The target is an SHSP domain-containing protein from Candidatus Uhrbacteria, or possibly one domain of that protein.

Target sequence: MEEQQSFSECPSCIPEHEGQLSVDILEDDQALYIRSAVAGTRTEDLDIAITYDTITIRGKRQHSLPKNTHTIIHLQECYWGEYSRSVVLPSHIQPDKAEANIQNGILTITLPKAEITEHLSILEIE

Starting minibinder sequence: SAEELRRRLLGRMYNGIANINSLMEQAPYFASLGIDREDGFRGMLRSVREDLDEIAQYIPPDDPELRAAYAAYRAAYARLAALVDETYAAMRQ

The two are predicted to dock like this:
Amino acid sequence: MEEQQSFSECPSCIPEHEGQLSVDILEDDQALYIRSAVAGTRTEDLDIAITYDTITIRGKRQHSLPKNTHTIIHLQECYWGEYSRSVVLPSHIQPDKAEANIQNGILTITLPKAEITEHLSILEIE
Amino acid sequence: SAEELRRRLLGRMYNGIANINSLMEQAPYFASLGIDREDGFRGMLRSVREDLDEIAQYIPPDDPELRAAYAAYRAAYARLAALVDETYAAMRQ
């Protein structure tokens, strides 16, 4: 039975809104980097949608308790559940070259910038 | 379950509103740097519109909390759309 964790059962446990994922956006000459703390998220629960100039990160924070334990929740202030964050990127990027990793609960996404090629023609043809 | 769906819808809408508020800070920030990403913000507006359209299918008429959250999300969408319009009208002058 999935029990409702309502205000009546644990008034101090239910957050008022879904967790918004906090992110850092960093940039150098070659790439943008997105950095975020995603503790409690398994890689299979993380979905990163990337376009030429936007990124949306969706995930789910989970916890496990041992089965067959009688658990009383006295306080639950951490957000456990689905979260997301959408941002517009300050530069255009190459989505097919993006890379992501999680180390020690920190998600790092590397977004190589789009190459802009300009060709200068110096021959005049009659 | 119906209760779990309800809780997920509320969370989805409140998170959508929070994301919109963040985008509303980004747009003038990029404009202040001379960075034109109108297409990115329009793409985000389209994504939010699609999310609103999908969520509308699940809002029961007799649930005031879901209805209020949906109205707030829709209002946030309208505010972002207006801000993006104003931001890029000013940049073109």

All structures and binding outcomes described here are computational predictions, and none comes from a laboratory measurement.

M44A, in helix 2 of the binder, lowers predicted affinity relative to the starting design. The methionine lies against the target's strand residues T54 and S86, whereas alanine makes no lasting contact with the target. A methyl group is probably too short to span this gap, and a new hydrogen bond from binder R37 to the backbone of target L89 does not make up for the loss. The starting design remains the incumbent, meaning the best design so far and the one on which the next mutant is built.

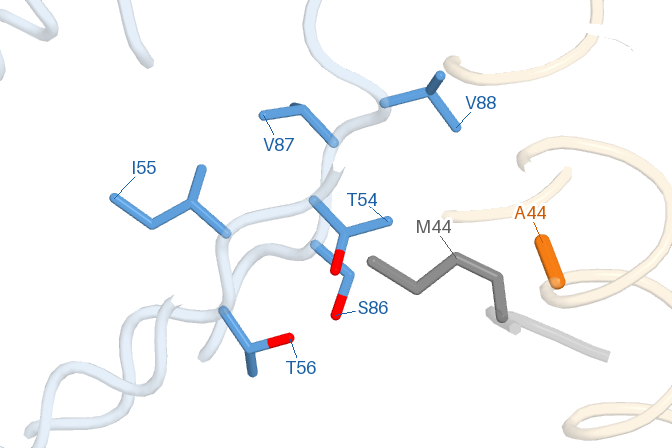
M44A is shown near target T54, S86 and V88, with the old side chain in gray, the new one in orange and target residues in blue. The close-ups each come from a single predicted structure, whose polar contacts are dashed; the text counts only contacts that most of the models share.

N15L, in helix 1, is computed to be favorable. The asparagine forms a hydrogen bond with target S84, and leucine trades it for close packing with target G19, Q20 and Y83, where a loop lies beside a strand. A hydrogen bond between binder S22 and target R85 also disappears. Covering this patch with a nonpolar side chain seems to be worth more than the polar contacts surrendered, perhaps because leucine is cheaper to strip of water. N15L is carried forward, and this mutant becomes the incumbent.

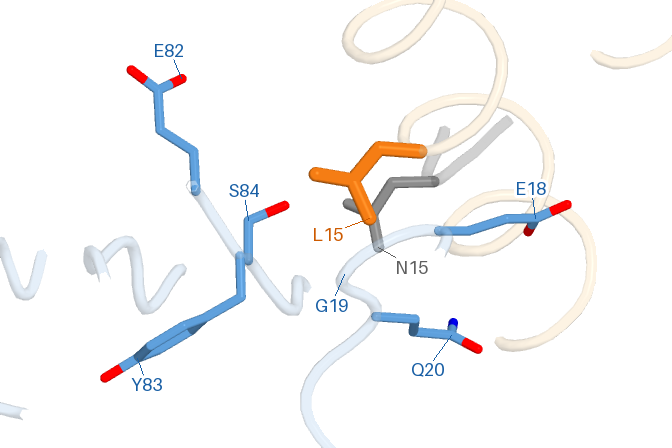
N15L is shown with target G19, Q20, Y83 and S84.

With N19T/Q26W, both in helix 1, predicted affinity is far lower, and the binder can no longer be placed reliably on the target. In the incumbent, N19 makes hydrogen bonds to target Q20 and S84, while Q26 rests against target V87 and V88 and forms a hydrogen bond with the V88 backbone. Threonine has a shorter reach than asparagine, and tryptophan replaces a flexible amide with a large, rigid ring. Either could disrupt the interface, so the loss cannot be assigned to one of them. Both are discarded.

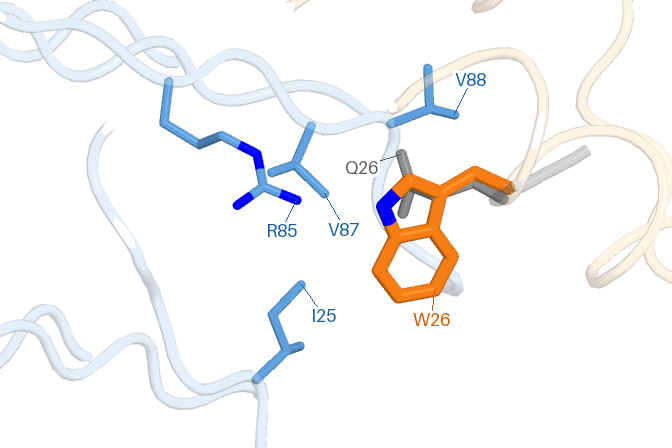
Q26W is shown with target I25, R85, V87 and V88.

The mutant Q26M/E65I is computed to be strongly unfavorable. Methionine at binder position 26 still touches target V87, but it cannot donate a hydrogen bond to the V88 backbone and loses its packing with V88 too. Other helix 1 contacts go with it: L15 with target Y83, N19 with target S84 and L23 with target V87. Position 65, in helix 3, stays clear of the target as either residue. Q26M is therefore the likelier cause, although an indirect effect of E65I is not excluded. The incumbent is unchanged.

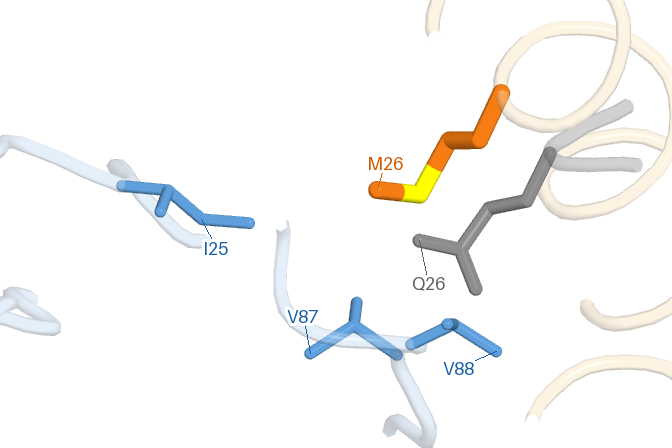
Q26M is shown with target I25, V87 and V88.

Predicted affinity is far lower for N19T/R37F, and no trustworthy model of the complex emerges. Binder R37, in the loop before helix 2, ordinarily lies along target V88, S91 and H92 and donates hydrogen bonds to the backbone of L89 and P90. Phenylalanine has no donors with which to replace them. N19T again alters the residue that links helix 1 to target Q20 and S84. Its presence in both this mutant and N19T/Q26W makes it suspect, but neither separates it from its partner. The pair is dropped.

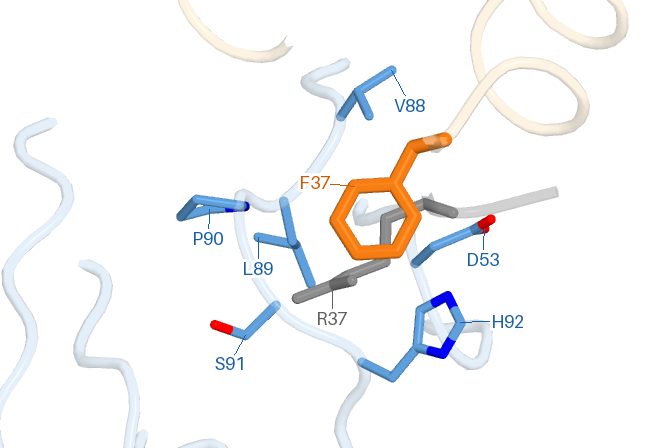
R37F is shown with target V88, L89, P90, S91 and H92.

L23P, in helix 1, is computed to be highly unfavorable, leaving the binding mode uncertain. The leucine it replaces touches target V87. Proline lacks the backbone NH needed for helical hydrogen bonding, so it probably distorts the helix between binder N19 and Q26 as well as removing that contact. The incumbent keeps L23.

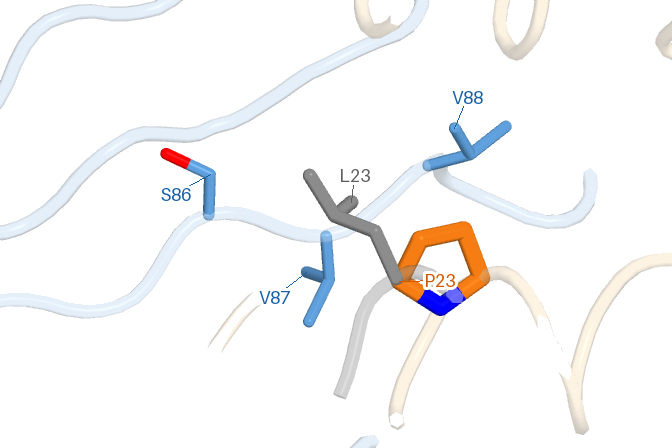
L23P is shown with target S86, V87 and V88.

N19F gives a much lower predicted affinity. The side-chain hydrogen bonds to target Q20 and S84 are lost; phenylalanine instead leans on target S86 and bonds to Q20 through its own backbone. The binder shifts, bringing L15 against target E18 and M44 against target V88. It also gives up the salt bridge from R8 to target E82, the contact of L15 with target Y83, and the backbone hydrogen bond from A18 to target Q20. This single mutation suggests that the small amide at position 19 helps set the alignment of helix 1. N19 is retained.

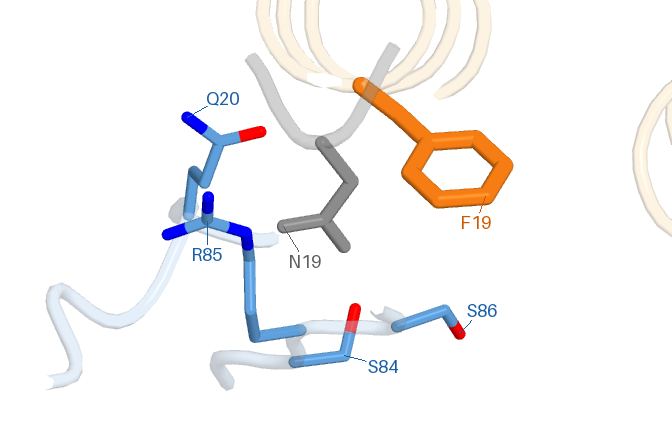
N19F is shown with target Q20, S84, R85 and S86.

For L23F, predicted affinity is lower. The ring reaches target S86 as well as the V87 touched by leucine, while binder Y14 gains a contact with target H17 and binder S22 switches its hydrogen bond from target Q20 to R85. However, binder L15 loses target Y83, and binder N19 loses its hydrogen bond to target S84. The extra bulk may nudge helix 1 away from contacts that matter more than the added surface. Leucine stays.

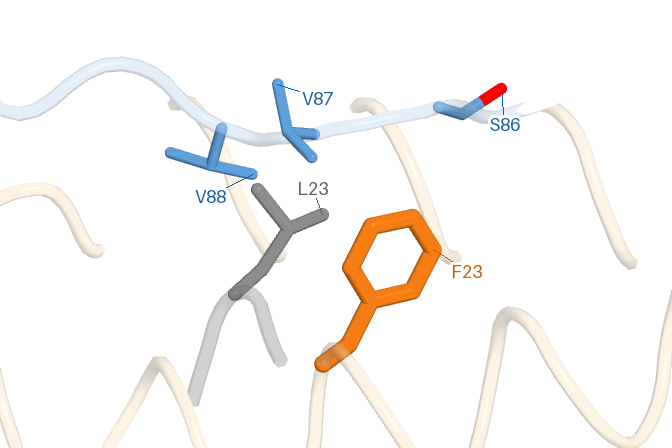
L23F is shown with target S86, V87 and V88.

L15T/S22H, a pair in helix 1, is computed to be unfavorable. Threonine forms a hydrogen bond with the backbone of target G19 and touches G19 and S84, but lacks leucine's contacts with Q20 and Y83. Histidine lies against target R85 in place of the serine's hydrogen bond to Q20. Binder A18 and N19 also lose their hydrogen bonds to target Q20, and N19 its bond to S84. The unravelling of this polar network is a plausible explanation, though either mutation could be responsible. Neither is kept.

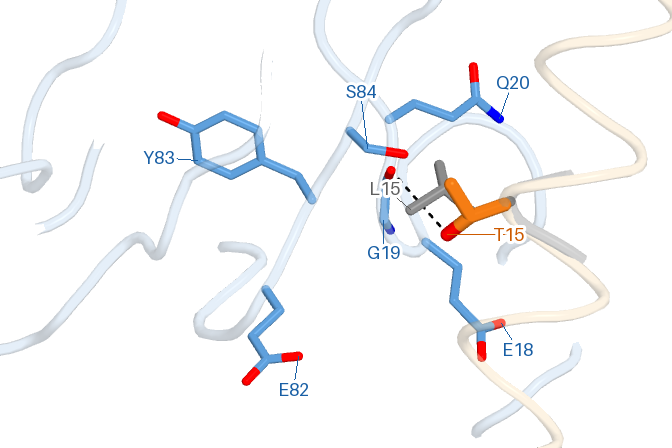
L15T is shown with target G19, Q20, Y83 and S84.

D39H, in helix 2, raises predicted affinity. The aspartate only grazes target D53, and their like charges are poorly matched. Histidine forms a hydrogen bond with D53 and sets its ring against target Y52. The gain may reflect both relief of repulsion and the arrival of a donor for the target's carboxylate. The new incumbent carries N15L/D39H.

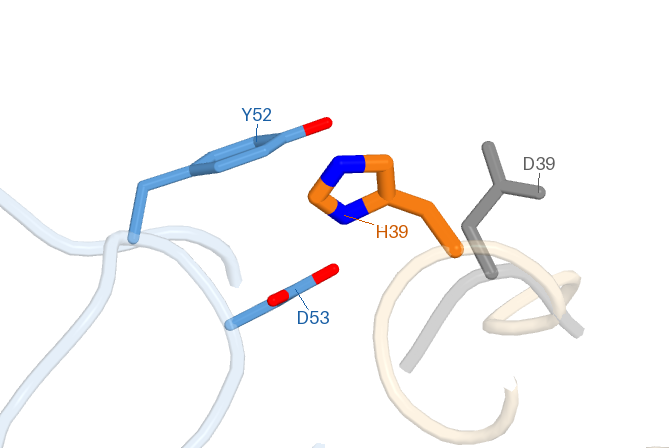
D39H is shown with target Y52 and D53.

Predicted affinity is higher with P28R/M44L. Binder position 28, in helix 1, has no persistent target contact before or after the change. Leucine at position 44 keeps the methionine's contacts with target T54 and S86 while giving up V87, and binder N19 gains packing with target R85. Leucine may fill the space that alanine left empty with less flexibility than methionine, and removing a proline may steady helix 1. The contacts do not show which mutation matters. Both are adopted, making N15L/P28R/D39H/M44L the incumbent.

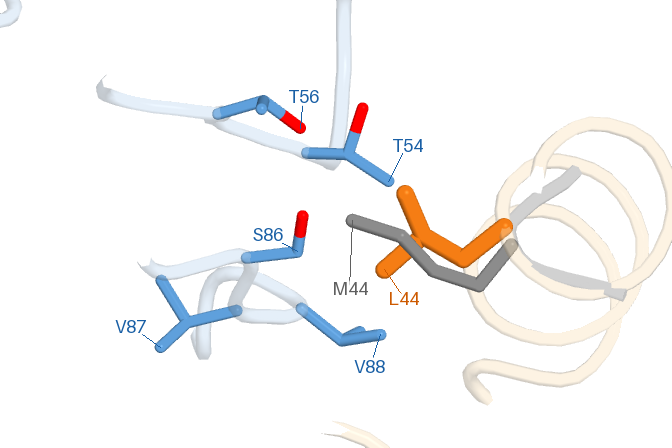
M44L is shown with target T54, S86 and V87, with the old binder superimposed on the new pose.

F30E, in helix 1, is computed to be unfavorable. The phenylalanine covers target V88 and P90, a nonpolar surface that glutamate fails to engage. Binder Q26 also loses its packing with target V87 and V88, although binder L23 picks up target S86 and binder R37 picks up target P90. A charged side chain appears ill suited to this patch, and the ring may also help support Q26. F30 remains.

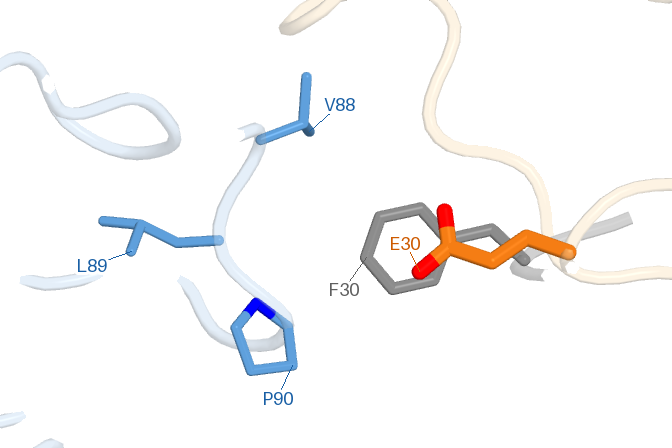
F30E is shown with target V88, L89 and P90.

With F41L, in helix 2, predicted affinity is lower. Both side chains touch target V88, and the only other change is an added contact between binder R37 and target P90, so the contacts do not explain the result. The larger ring may fill the space beside V88 or support the binder's core more fully. The incumbent stands.

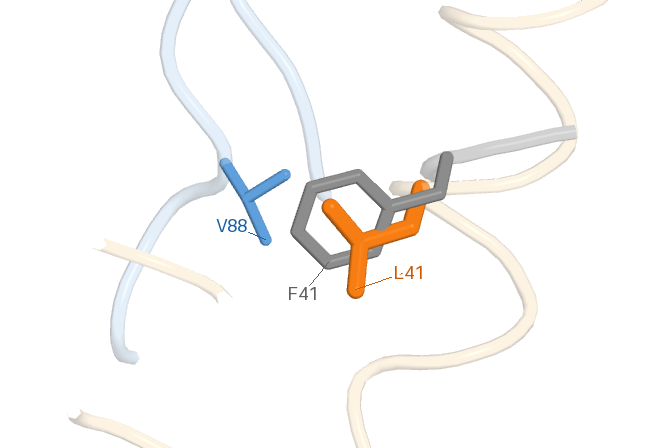
F41L is shown with target V88.

L15H reduces predicted affinity. In the incumbent, leucine spans target H17, G19, Q20 and Y83; histidine keeps only G19, adding a hydrogen bond to its backbone. Binder N19 leaves target Q20 and S84 to touch S86 and bond to its backbone. Like asparagine and threonine before it, histidine offers a hydrogen bond at position 15 without reaching target Y83, which suggests that nonpolar coverage counts for more here. L15 is kept.

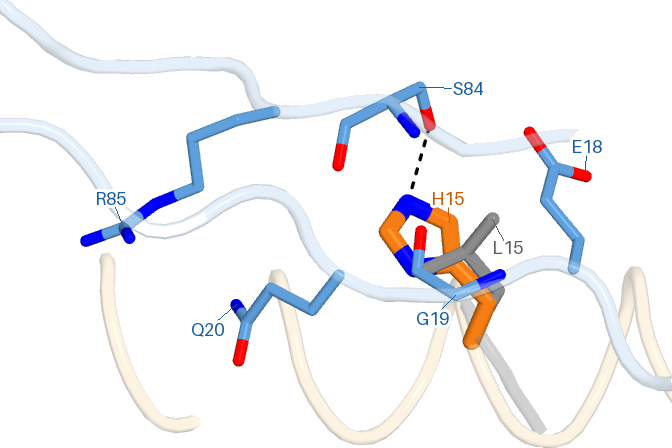
L15H is shown with target G19, Q20 and S84, with the old binder superimposed on the new pose.

N21K, in helix 1, leaves predicted affinity essentially unchanged. The asparagine only brushes target I14, and lysine makes no sustained contact. The position seems peripheral enough to tolerate either polar residue. The mutation is not carried forward.

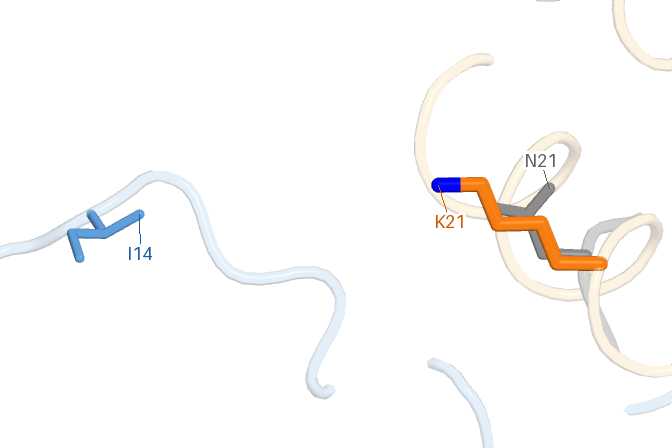
N21K is shown with target I14.

P64A/A69D, both in helix 3, is computed to be about neutral. Position 64 stays away from the target. Aspartate at position 69 turns a glancing contact with target F7 into a closer one, and binder Y14 gains a contact with target H17. A carboxylate is a poor partner for an aromatic ring, which may be why the closer approach brings no evident benefit, though the two mutations could also offset each other. The incumbent is retained.

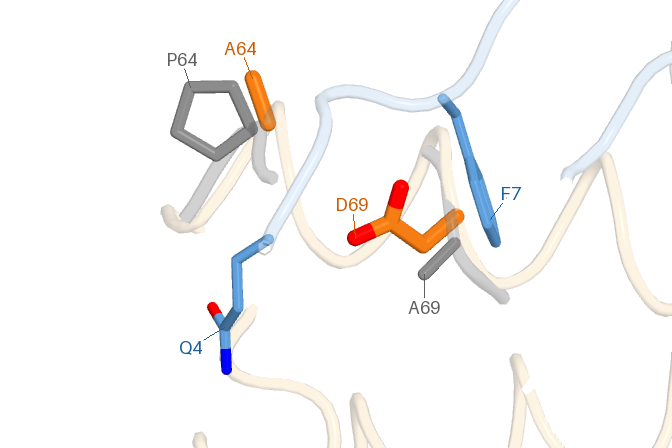
A69D and P64A are shown with target Q4 and F7.

Predicted affinity is far lower for Q26L/F41Q. Both new side chains still touch target V88, but leucine at position 26 loses the hydrogen bond to the V88 backbone and the contact with V87. Glutamine at position 41 puts a polar amide where an aromatic ring met the valine. The loss is consistent with both Q26M/E65I and F41L, so each mutation may contribute. Neither is adopted.

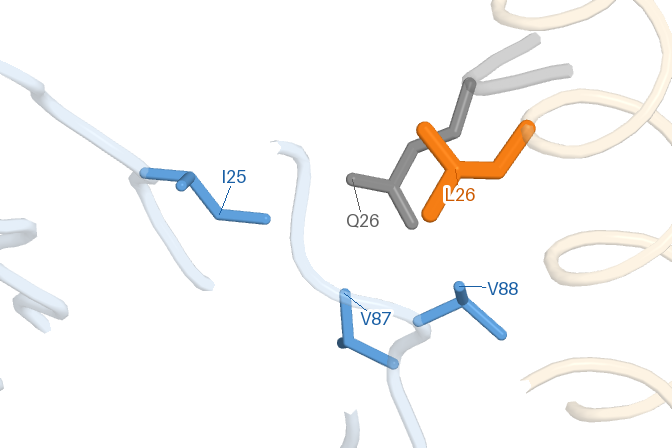
Q26L is shown with target I25, V87 and V88.

The best design overall is N15L/P28R/D39H/M44L. Its predicted affinity is far higher than that of the starting design, and its interface is modelled with confidence.

Final minibinder sequence: SAEELRRRLLGRMYLGIANINSLMEQARYFASLGIDREHGFRGLLRSVREDLDEIAQYIPPDDPELRAAYAAYRAAYARLAALVDETYAAMRQ

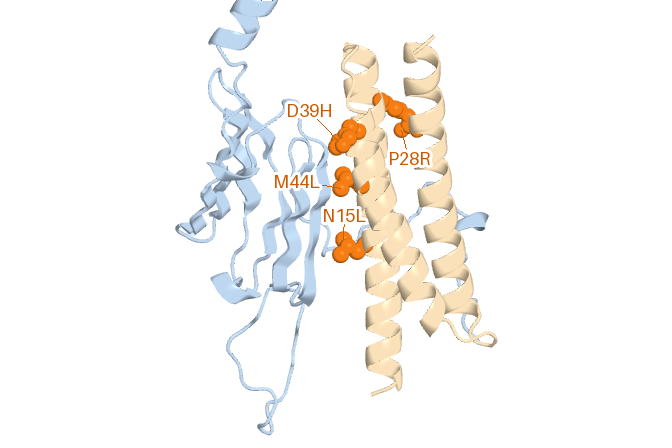
The final complex is shown with the target in pale blue, the binder in pale orange and the side chains that differ from the start as orange spheres.

Against this target, the predictions favor a binder that follows the strand from Y83 to V88 and combines nonpolar cover with well-placed hydrogen bonds. At one end, they favor leucine at binder position 15, over target G19, Q20 and Y83, next to the small amide of N19, which bonds to target Q20 and S84. At the other, they favor aromatic rings at binder positions 30 and 41 around target V88. The best design also retains Q26 and R37 as donors to the target backbone from V88 to P90. Every mutant replacing either has much lower predicted affinity, although each carries a second mutation.

On helix 2, the predictions favor histidine over aspartate at position 39, facing target D53, and a sizeable nonpolar side chain at position 44, over target T54 and S86. The benefit of leucine there is not separated from that of P28R. They disfavor polar residues at position 15, a bulky ring at 19 or 23, proline at 23, glutamate at 30, and smaller side chains than phenylalanine at 41 or truncation to alanine at 44. Binder positions 21, 64 and 69 appear tolerant of the changes tried. A new contact is not enough in itself, since several mutants that gain one while disturbing the network around target Q20 and S84 are predicted to bind more weakly.